# Substitutions in a minibinder designed against CmtR

The target was the HTH-type transcriptional regulator CmtR.

Target sequence: MLTCETRESALARLGRALADPTRCRILVALLDGVCYPGQLASHLGLTRSNVSNHLSCLRGCGLVIATYEGRQVRYALADSHLARALGELVQVVLAVDTDQPCVTEHATSEALVTTADQNRRS

Starting binder sequence: SDEDDSELLVAILALAYGYGKALNNKDKGKKNIKKLKKVYEYLVEKYPKHRDEIKEIYEMIIKLIKS

This is the structural model for those sequences.
């Protein structure tokens, strides 16, 4: 059989992988050049087991590759097109996850004022 | 061609992301569908060269969510 998985199932698996906040943090750290599971765990405040589980999922979806370097495994994004695409994906997420564009443009001002009111205890 | 492949990849990843959010939280179904539509509209405007492919994937996802 040419594939054991439908295009619809593959898309769902990829979507679930990308929708996890922790895997997104790992992907961003890989973009920034943090490539070893121990460094990822320390950088993100996660256990090594948790990072390894997320990396296994990302590798299964084709988003990362593993290279053995003696006693360590180096993870990287699968290719340069993916790295560029993930950088752009962050911009799409920011544009879509706000339902209040005007508030977003002025969010710092309004958030600062609101926070100042709530934090005015001294 | 590398740029074309990157643009389509961004569109696929963004639509997959929106679909995954919908699958992970069905209790917010109307909100997730609205967000997915915003992703679609953003992508067809940003990548008009891939409009037909983006539409095909978006419509497939909407059909799957509503089934």
């Amino acid at each position: 059989m040419l594939t054991c998985e439908t295009r619809e199932s593959a898309l769902a698996r990829l979507g679930r992988a990308l929708a996890d906040p922790t895997r997104c943090r790992i992907l961003v750290a890989l973009l920034d050049g943090v490539c070893y599971p121990g460094q990822l765990a320390s950088h993100l405040g996660l256990t090594r087991s948790n990072v390894s589980n997320h990396l296994s999922c990302l590798r299964g979806c084709g988003l990362v590759i593993a290279t053995y370097e003696g006693r360590q495994v180096r993870y990287a994004l699968a290719d340069s097109h993916l790295a560029r695409a993930l950088g752009e994906l962050v911009q799409v997420v920011l544009a879509v996850d706000t339902d209040q564009p005007c508030v977003t443009e002025h969010a710092t001002s309004e958030a600062l004022v609101t926070t100042a009111d709530q934090n005015r205890r001294s | 061609s590398d740029e074309d492949d990157s643009e389509l990849l961004v569109a696929i990843l963004a639509l997959a992301y929106g679909y995954g959010k919908a699958l992970n939280n069905k209790d917010k179904g109307k909100k997730n569908i609205k967000k997915l539509k915003k992703v679609y509209e953003y992508l067809v405007e940003k990548y008009p060269k891939h409009r037909d492919e983006i539409k095909e994937i978006y419509e497939m996802i909407i059909k799957l969510i509503k089934s």

All structures and changes in binding described here came from computation, not from measurement.

## 1. p.Leu9Phe + p.Leu23Gly

This pair was computed to be unfavorable, leaving the starting binder as the baseline. In helix 1, Leu9 had packed against target His81, Leu82 and Ala85, and Leu23 against target Ala12 and Arg16. The variant could not be placed reliably, so neither substitution could be singled out.

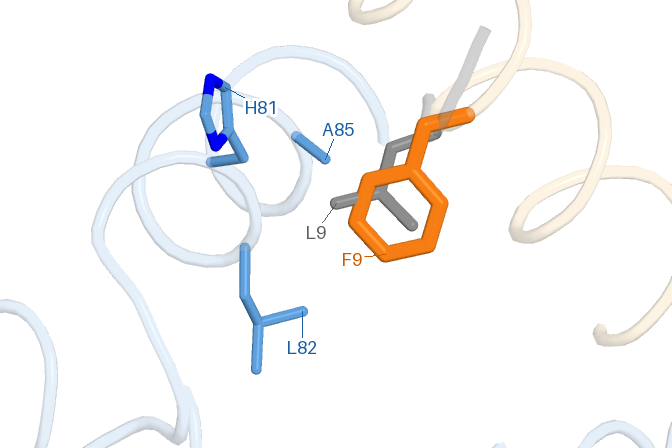
p.Leu9Phe beside target His81, Leu82 and Ala85, with the old side chain gray, the new one orange and target residues blue. Only one of the repeated predictions is pictured each time, with dashes for its possible hydrogen bonds; the text counts only contacts that most of the models share.

## 2. p.Lys31Tyr + p.Tyr42Phe

These helix 2 substitutions were computed to be roughly neutral and were not kept. Neither residue at position 31 engaged the target steadily. Phe42 retained the tyrosine's packing on target Val92 and Ala95 and added Val96, suggesting that the ring mattered more than its hydroxyl.

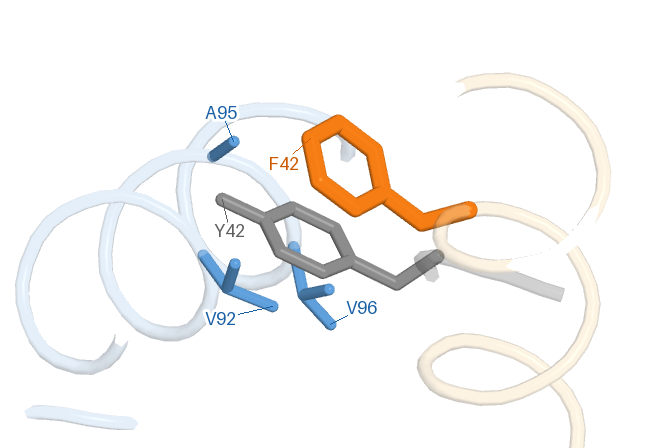
p.Tyr42Phe with target Val92, Ala95 and Val96.

## 3. p.Ala16Thr + p.Tyr47Trp

A large predicted loss followed, with no dependable model of the complex. Binder Ala16 had rested against target Leu14, whereas the loop residue Tyr47 had made no lasting contact. A branched threonine may have crowded the alanine's site.

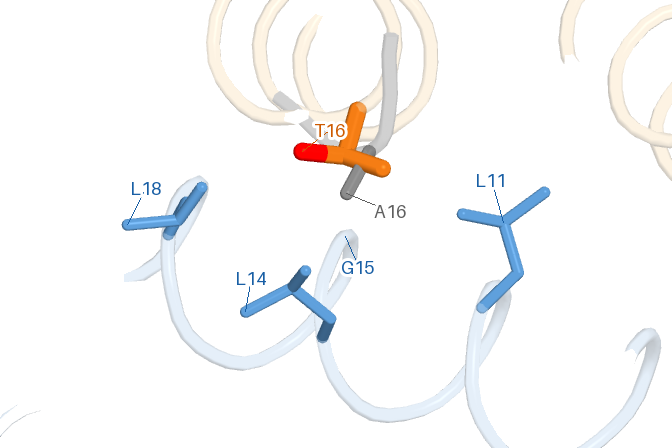
p.Ala16Thr among target Leu11, Leu14, Gly15 and Leu18.

## 4. p.Asp2Asn + p.Val10Thr

This design was predicted to stabilize the complex and became the baseline. Binder Asn2 still touched target His81, and Thr10, similar in shape to valine but more polar, still met target Ala85 and Glu88. The unchanged contacts did not explain the gain.

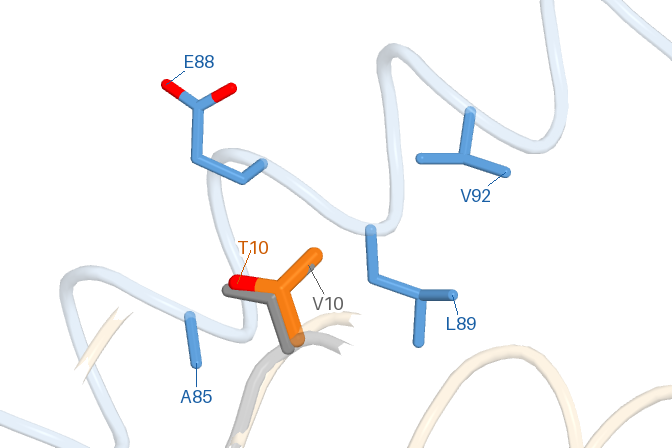
p.Val10Thr near target Ala85, Glu88, Leu89 and Val92.

## 5. p.Asn2Tyr + p.Leu13Val

The combination gave a predicted loss. Binder Tyr2 remained against target His81. Leu13 had reached target Leu14, Leu18 and Ala85, whereas the shorter valine met Ala85 and Leu89. Poorer filling of this hydrophobic site may have outweighed new contacts, including a salt bridge from binder Glu3 to target Arg84.

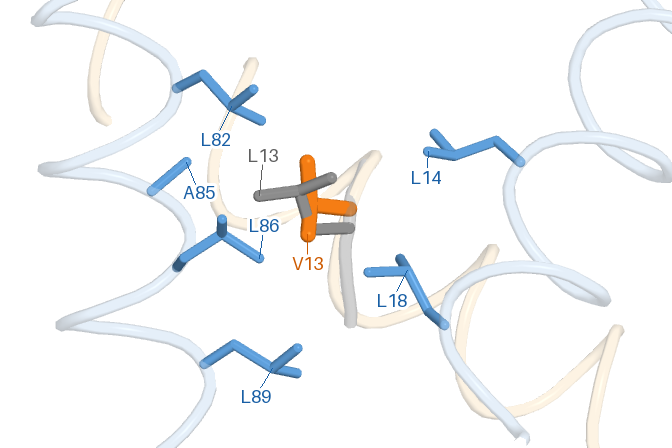
p.Leu13Val with target Leu14, Leu18, Ala85 and Leu89.

## 6. p.Ala14Tyr + p.Leu23Gly

These substitutions were predicted to destabilize the complex. Binder Tyr14 packed on target Leu89 and Val92, which alanine had only grazed, but Gly23 gave up the contacts with target Ala12 and Arg16. Packing also shifted elsewhere. Glycine, which lacks a side chain and tends to weaken helices, was a plausible but unproven cause.

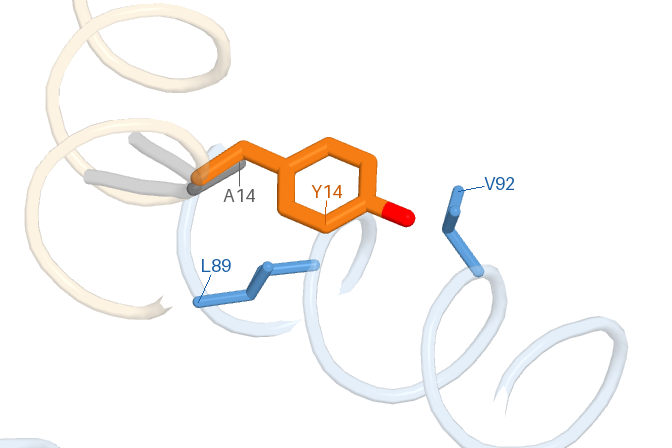
p.Ala14Tyr beside target Leu89 and Val92.

## 7. p.Leu13Lys + p.Ala14Leu

The pair was computed to be strongly unfavorable, and its binding mode was uncertain. Lysine introduced a charge where binder Leu13 had nestled against target Leu14, Leu18 and Ala85, probably a costly exchange. The larger leucine at binder position 14 may also have contributed.

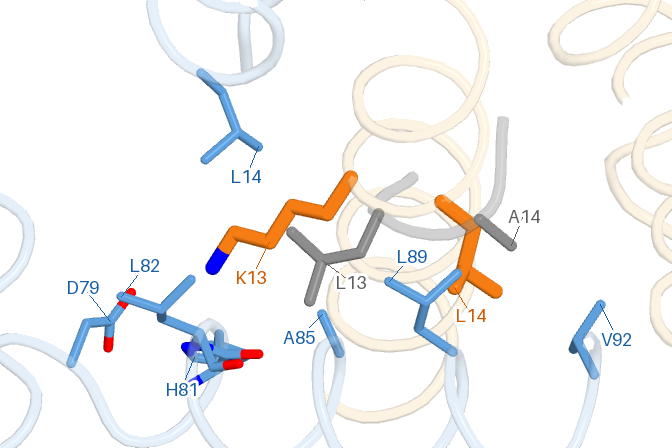
p.Leu13Lys + p.Ala14Leu with target Leu14, Leu82, Ala85, Leu89 and Val92.

## 8. p.Asn2Tyr + p.Leu43Asn

The result was a large predicted loss. Binder Tyr2 added a hydrogen bond to target Ser80 while staying on His81. In helix 2, however, polar Asn43 lost the leucine's contact with target Val92, and neighboring Tyr42 released target Ala95 and Val96. Disruption of this hydrophobic patch seemed the likelier cause.

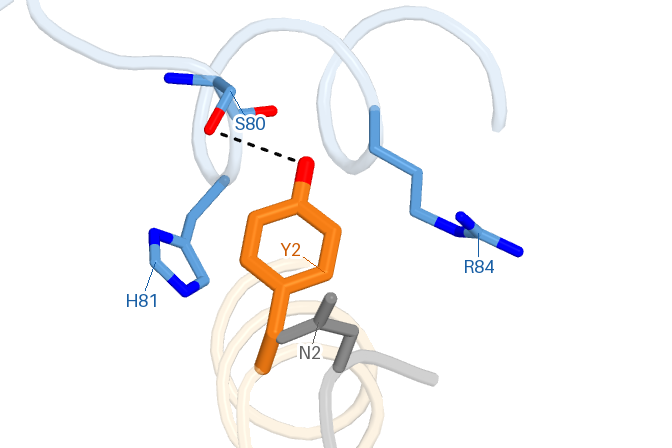
p.Asn2Tyr near target Ser80, His81 and Arg84.

## 9. p.Ser6Val + p.Tyr17Phe

A large predicted gain made this design the baseline. Binder Ser6 had touched target Arg84, and valine extended that packing to His81 and Ala85. Phe17 kept the tyrosine's contacts with target Leu18, Ala19 and Val93. Binder Glu3 gained a salt bridge to target Arg84, while binder Lys35 lost one to target Asp99. Both substitutions removed a hydroxyl and may have suited these largely nonpolar contacts, but their contributions were not separated.

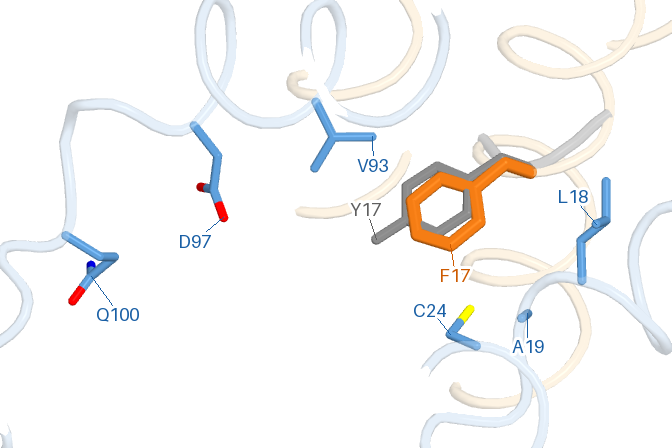
p.Tyr17Phe with target Leu18, Ala19 and Val93.

## 10. p.Ala14Glu + p.Lys46Met

This design was predicted to destabilize the complex substantially. Binder Glu14 brought a charge against hydrophobic target Leu89, and uncharged Met46 could not maintain the lysine's salt bridge to target Glu88. Binder Leu9 and Tyr42 also lost some packing, suggesting a broader loosening.

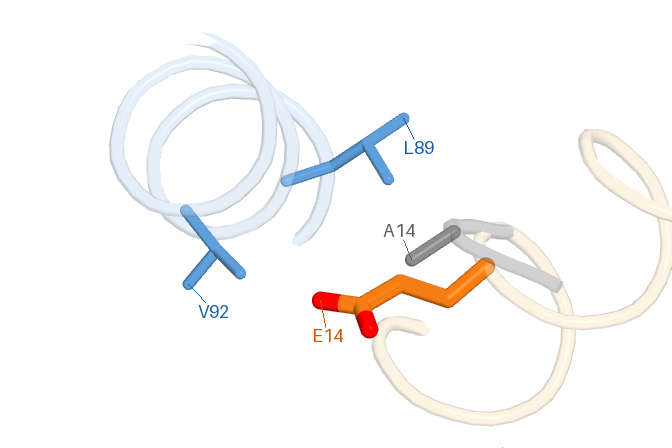
p.Ala14Glu beside target Leu89 and Val92.

## 11. p.Tyr19Arg + p.Tyr42Leu

Replacing both tyrosines was computed to be highly unfavorable, and no reliable arrangement emerged. Binder Tyr19 had covered target Leu11 and Ala12, and Tyr42 had covered target Val92, Ala95 and Val96. Either nonpolar patch may have needed a broad ring.

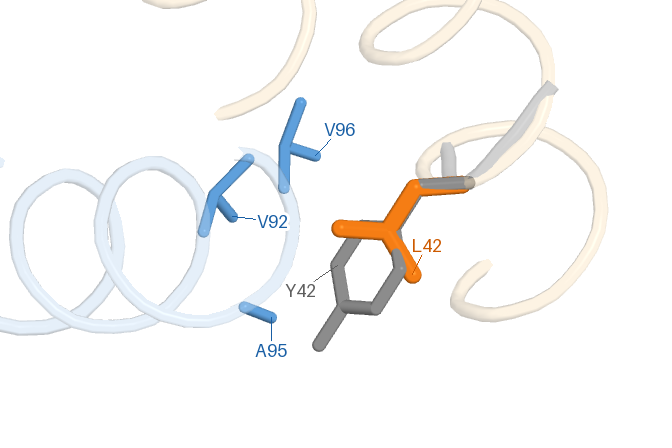
p.Tyr42Leu, overlaid on the earlier design's pose, with target Val92, Ala95 and Val96.

## 12. p.Leu9Pro + p.Lys46Glu

The pair produced a large predicted loss. Binder Leu9 had packed on target His81, Leu82 and Ala85, but proline, a helix breaker, only brushed Ala85. Charge reversal at binder position 46 removed the salt bridge to target Glu88. The contacts of binder Asn2 with target His81 and binder Lys35 with target Asp97 also disappeared.

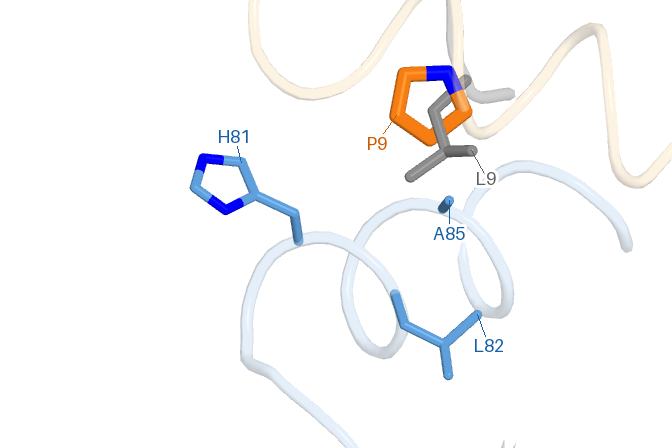
p.Leu9Pro near target His81, Leu82 and Ala85.

## 13. p.Val6Leu + p.Ala16Leu

These enlargements were computed to be strongly unfavorable, leaving the binder's position unresolved. Binder Val6 had fitted against target His81, Arg84 and Ala85, and Ala16 against target Leu14. Leucine preserved the nonpolar character but may have been too bulky at either site.

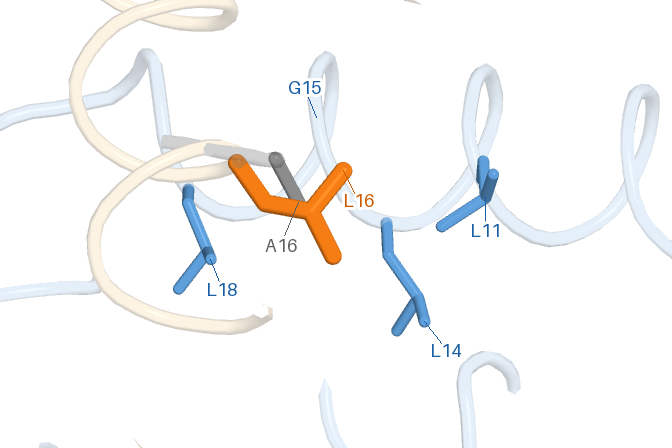
p.Ala16Leu among target Leu11, Leu14, Gly15 and Leu18.

## 14. p.Leu13Val + p.Ala16Leu

This design was predicted to destabilize the complex markedly and yielded no trustworthy model. It shortened binder residue 13, which had contacted target Leu14, Leu18, Ala85 and Leu86, while enlarging residue 16. Val13 had allowed a defined complex in design 5, so suspicion fell more on the new Leu16.

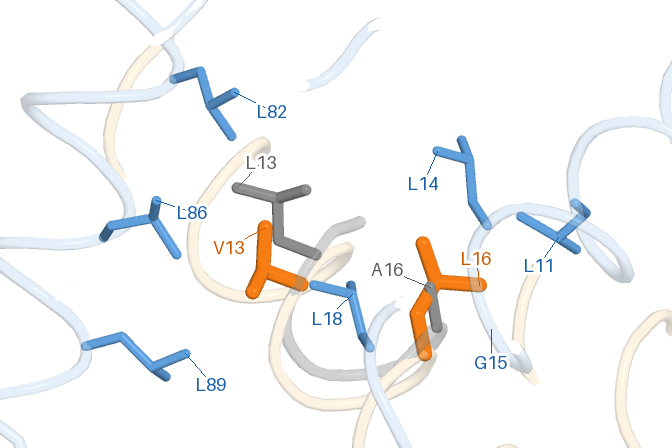
p.Leu13Val + p.Ala16Leu with target Leu11, Leu14, Gly15, Leu18 and Leu86.

## 15. p.Ala16Lys + p.Lys35Arg

A large predicted loss accompanied these substitutions, again without a dependable complex. Arginine preserved the charge with which binder Lys35 had paired with target Asp97, whereas Lys16 introduced bulk and charge beside target Leu14. Every replacement of Ala16 had fared similarly, consistent with limited space, although none was tested alone.

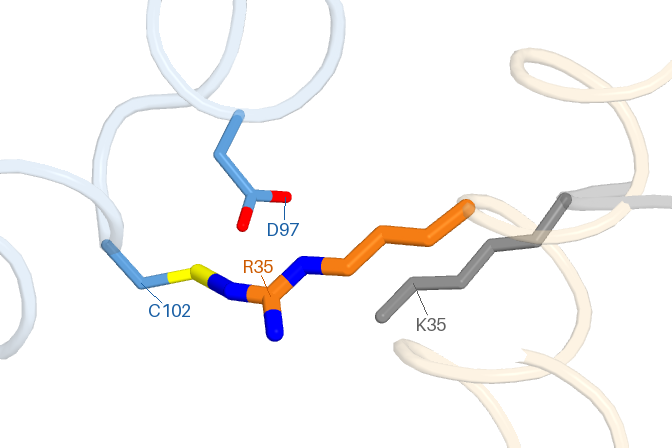
p.Lys35Arg near target Asp97 and Cys102.

## 16. p.Lys21Arg + p.Glu56Leu

Predicted binding was essentially unchanged, and the baseline was retained. Binder Lys21 had skimmed target Ala19, whereas arginine formed a salt bridge with target Asp97. In helix 3, Leu56 gave up the glutamate's salt bridge to target Arg7, and the bridge from binder Lys46 to target Glu88 also lapsed. These changes may have offset one another.

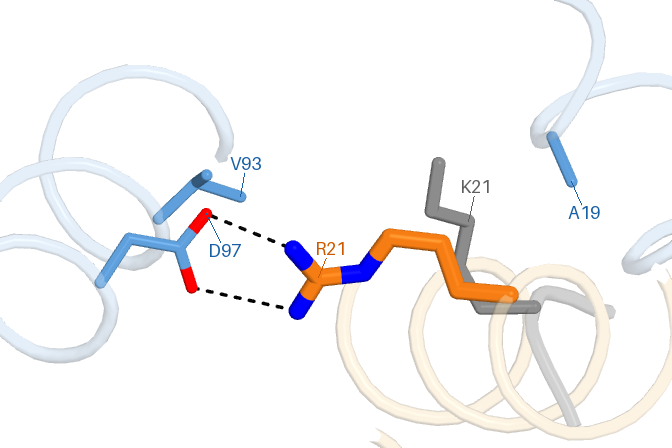
p.Lys21Arg with target Ala19, Val93 and Asp97.

## 17. p.Asp5Glu + p.Gly18Tyr

The pair was computed to be favorable and was carried forward. The longer binder Glu5 kept its packing on target His81 and added a hydrogen bond to it. Where Gly18 had made no steady contact, tyrosine packed on target Val93 and Asp97 and hydrogen-bonded to Asp97. Binder Lys38 also gained a hydrogen bond to the backbone of target Val96. Either substitution could have supplied the gain.

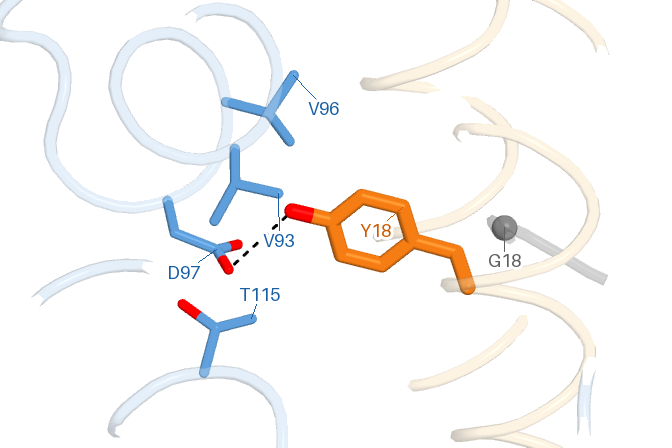
p.Gly18Tyr with target Val93, Val96, Asp97 and Thr115.

## Final design and preferences of the target

Design 17 was the best overall, with a confidently modelled interface and a large predicted gain over the start. It carried p.Asp2Asn + p.Asp5Glu + p.Ser6Val + p.Val10Thr + p.Tyr17Phe + p.Gly18Tyr, all in helix 1.

Final binder sequence: SNEDEVELLTAILALAFYYGKALNNKDKGKKNIKKLKKVYEYLVEKYPKHRDEIKEIYEMIIKLIKS

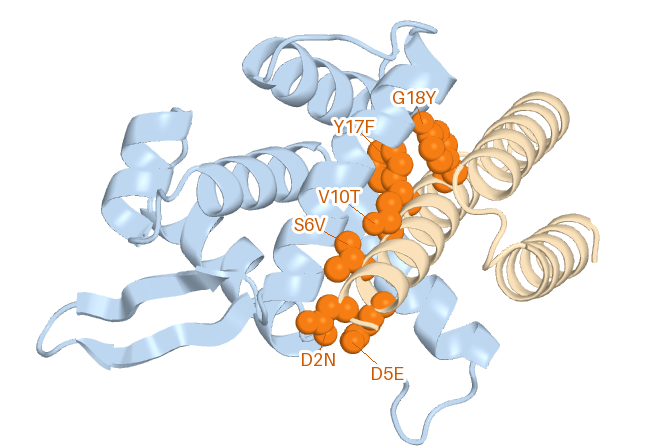
The final complex, with the target pale blue, the binder pale orange and side chains differing from the start as orange spheres.

Because substitutions came in pairs, preferences at single positions remained inferences. The predictions favored a nonpolar face on binder helix 1: Val6 and Leu9 around target Ala85, Leu13 reaching target Leu14 and Leu18, a small Ala16, and Phe17 against target Leu18, Ala19 and Val93. Binder Tyr19 and Leu23 extended this face over target Leu11, Ala12 and Arg16. On helix 2, they favored an aromatic residue at 42 and leucine at 43 against the patch around target Val92.

Polar groups appeared useful where they had partners, as with binder Glu5 at target His81 and binder Tyr18 and Lys35 at target Asp97. The predictions disfavored designs that enlarged binder Ala14 or Ala16, shortened Leu13, put charge at positions 13, 14, 16 or 19, or replaced helical leucines with proline, glycine or asparagine.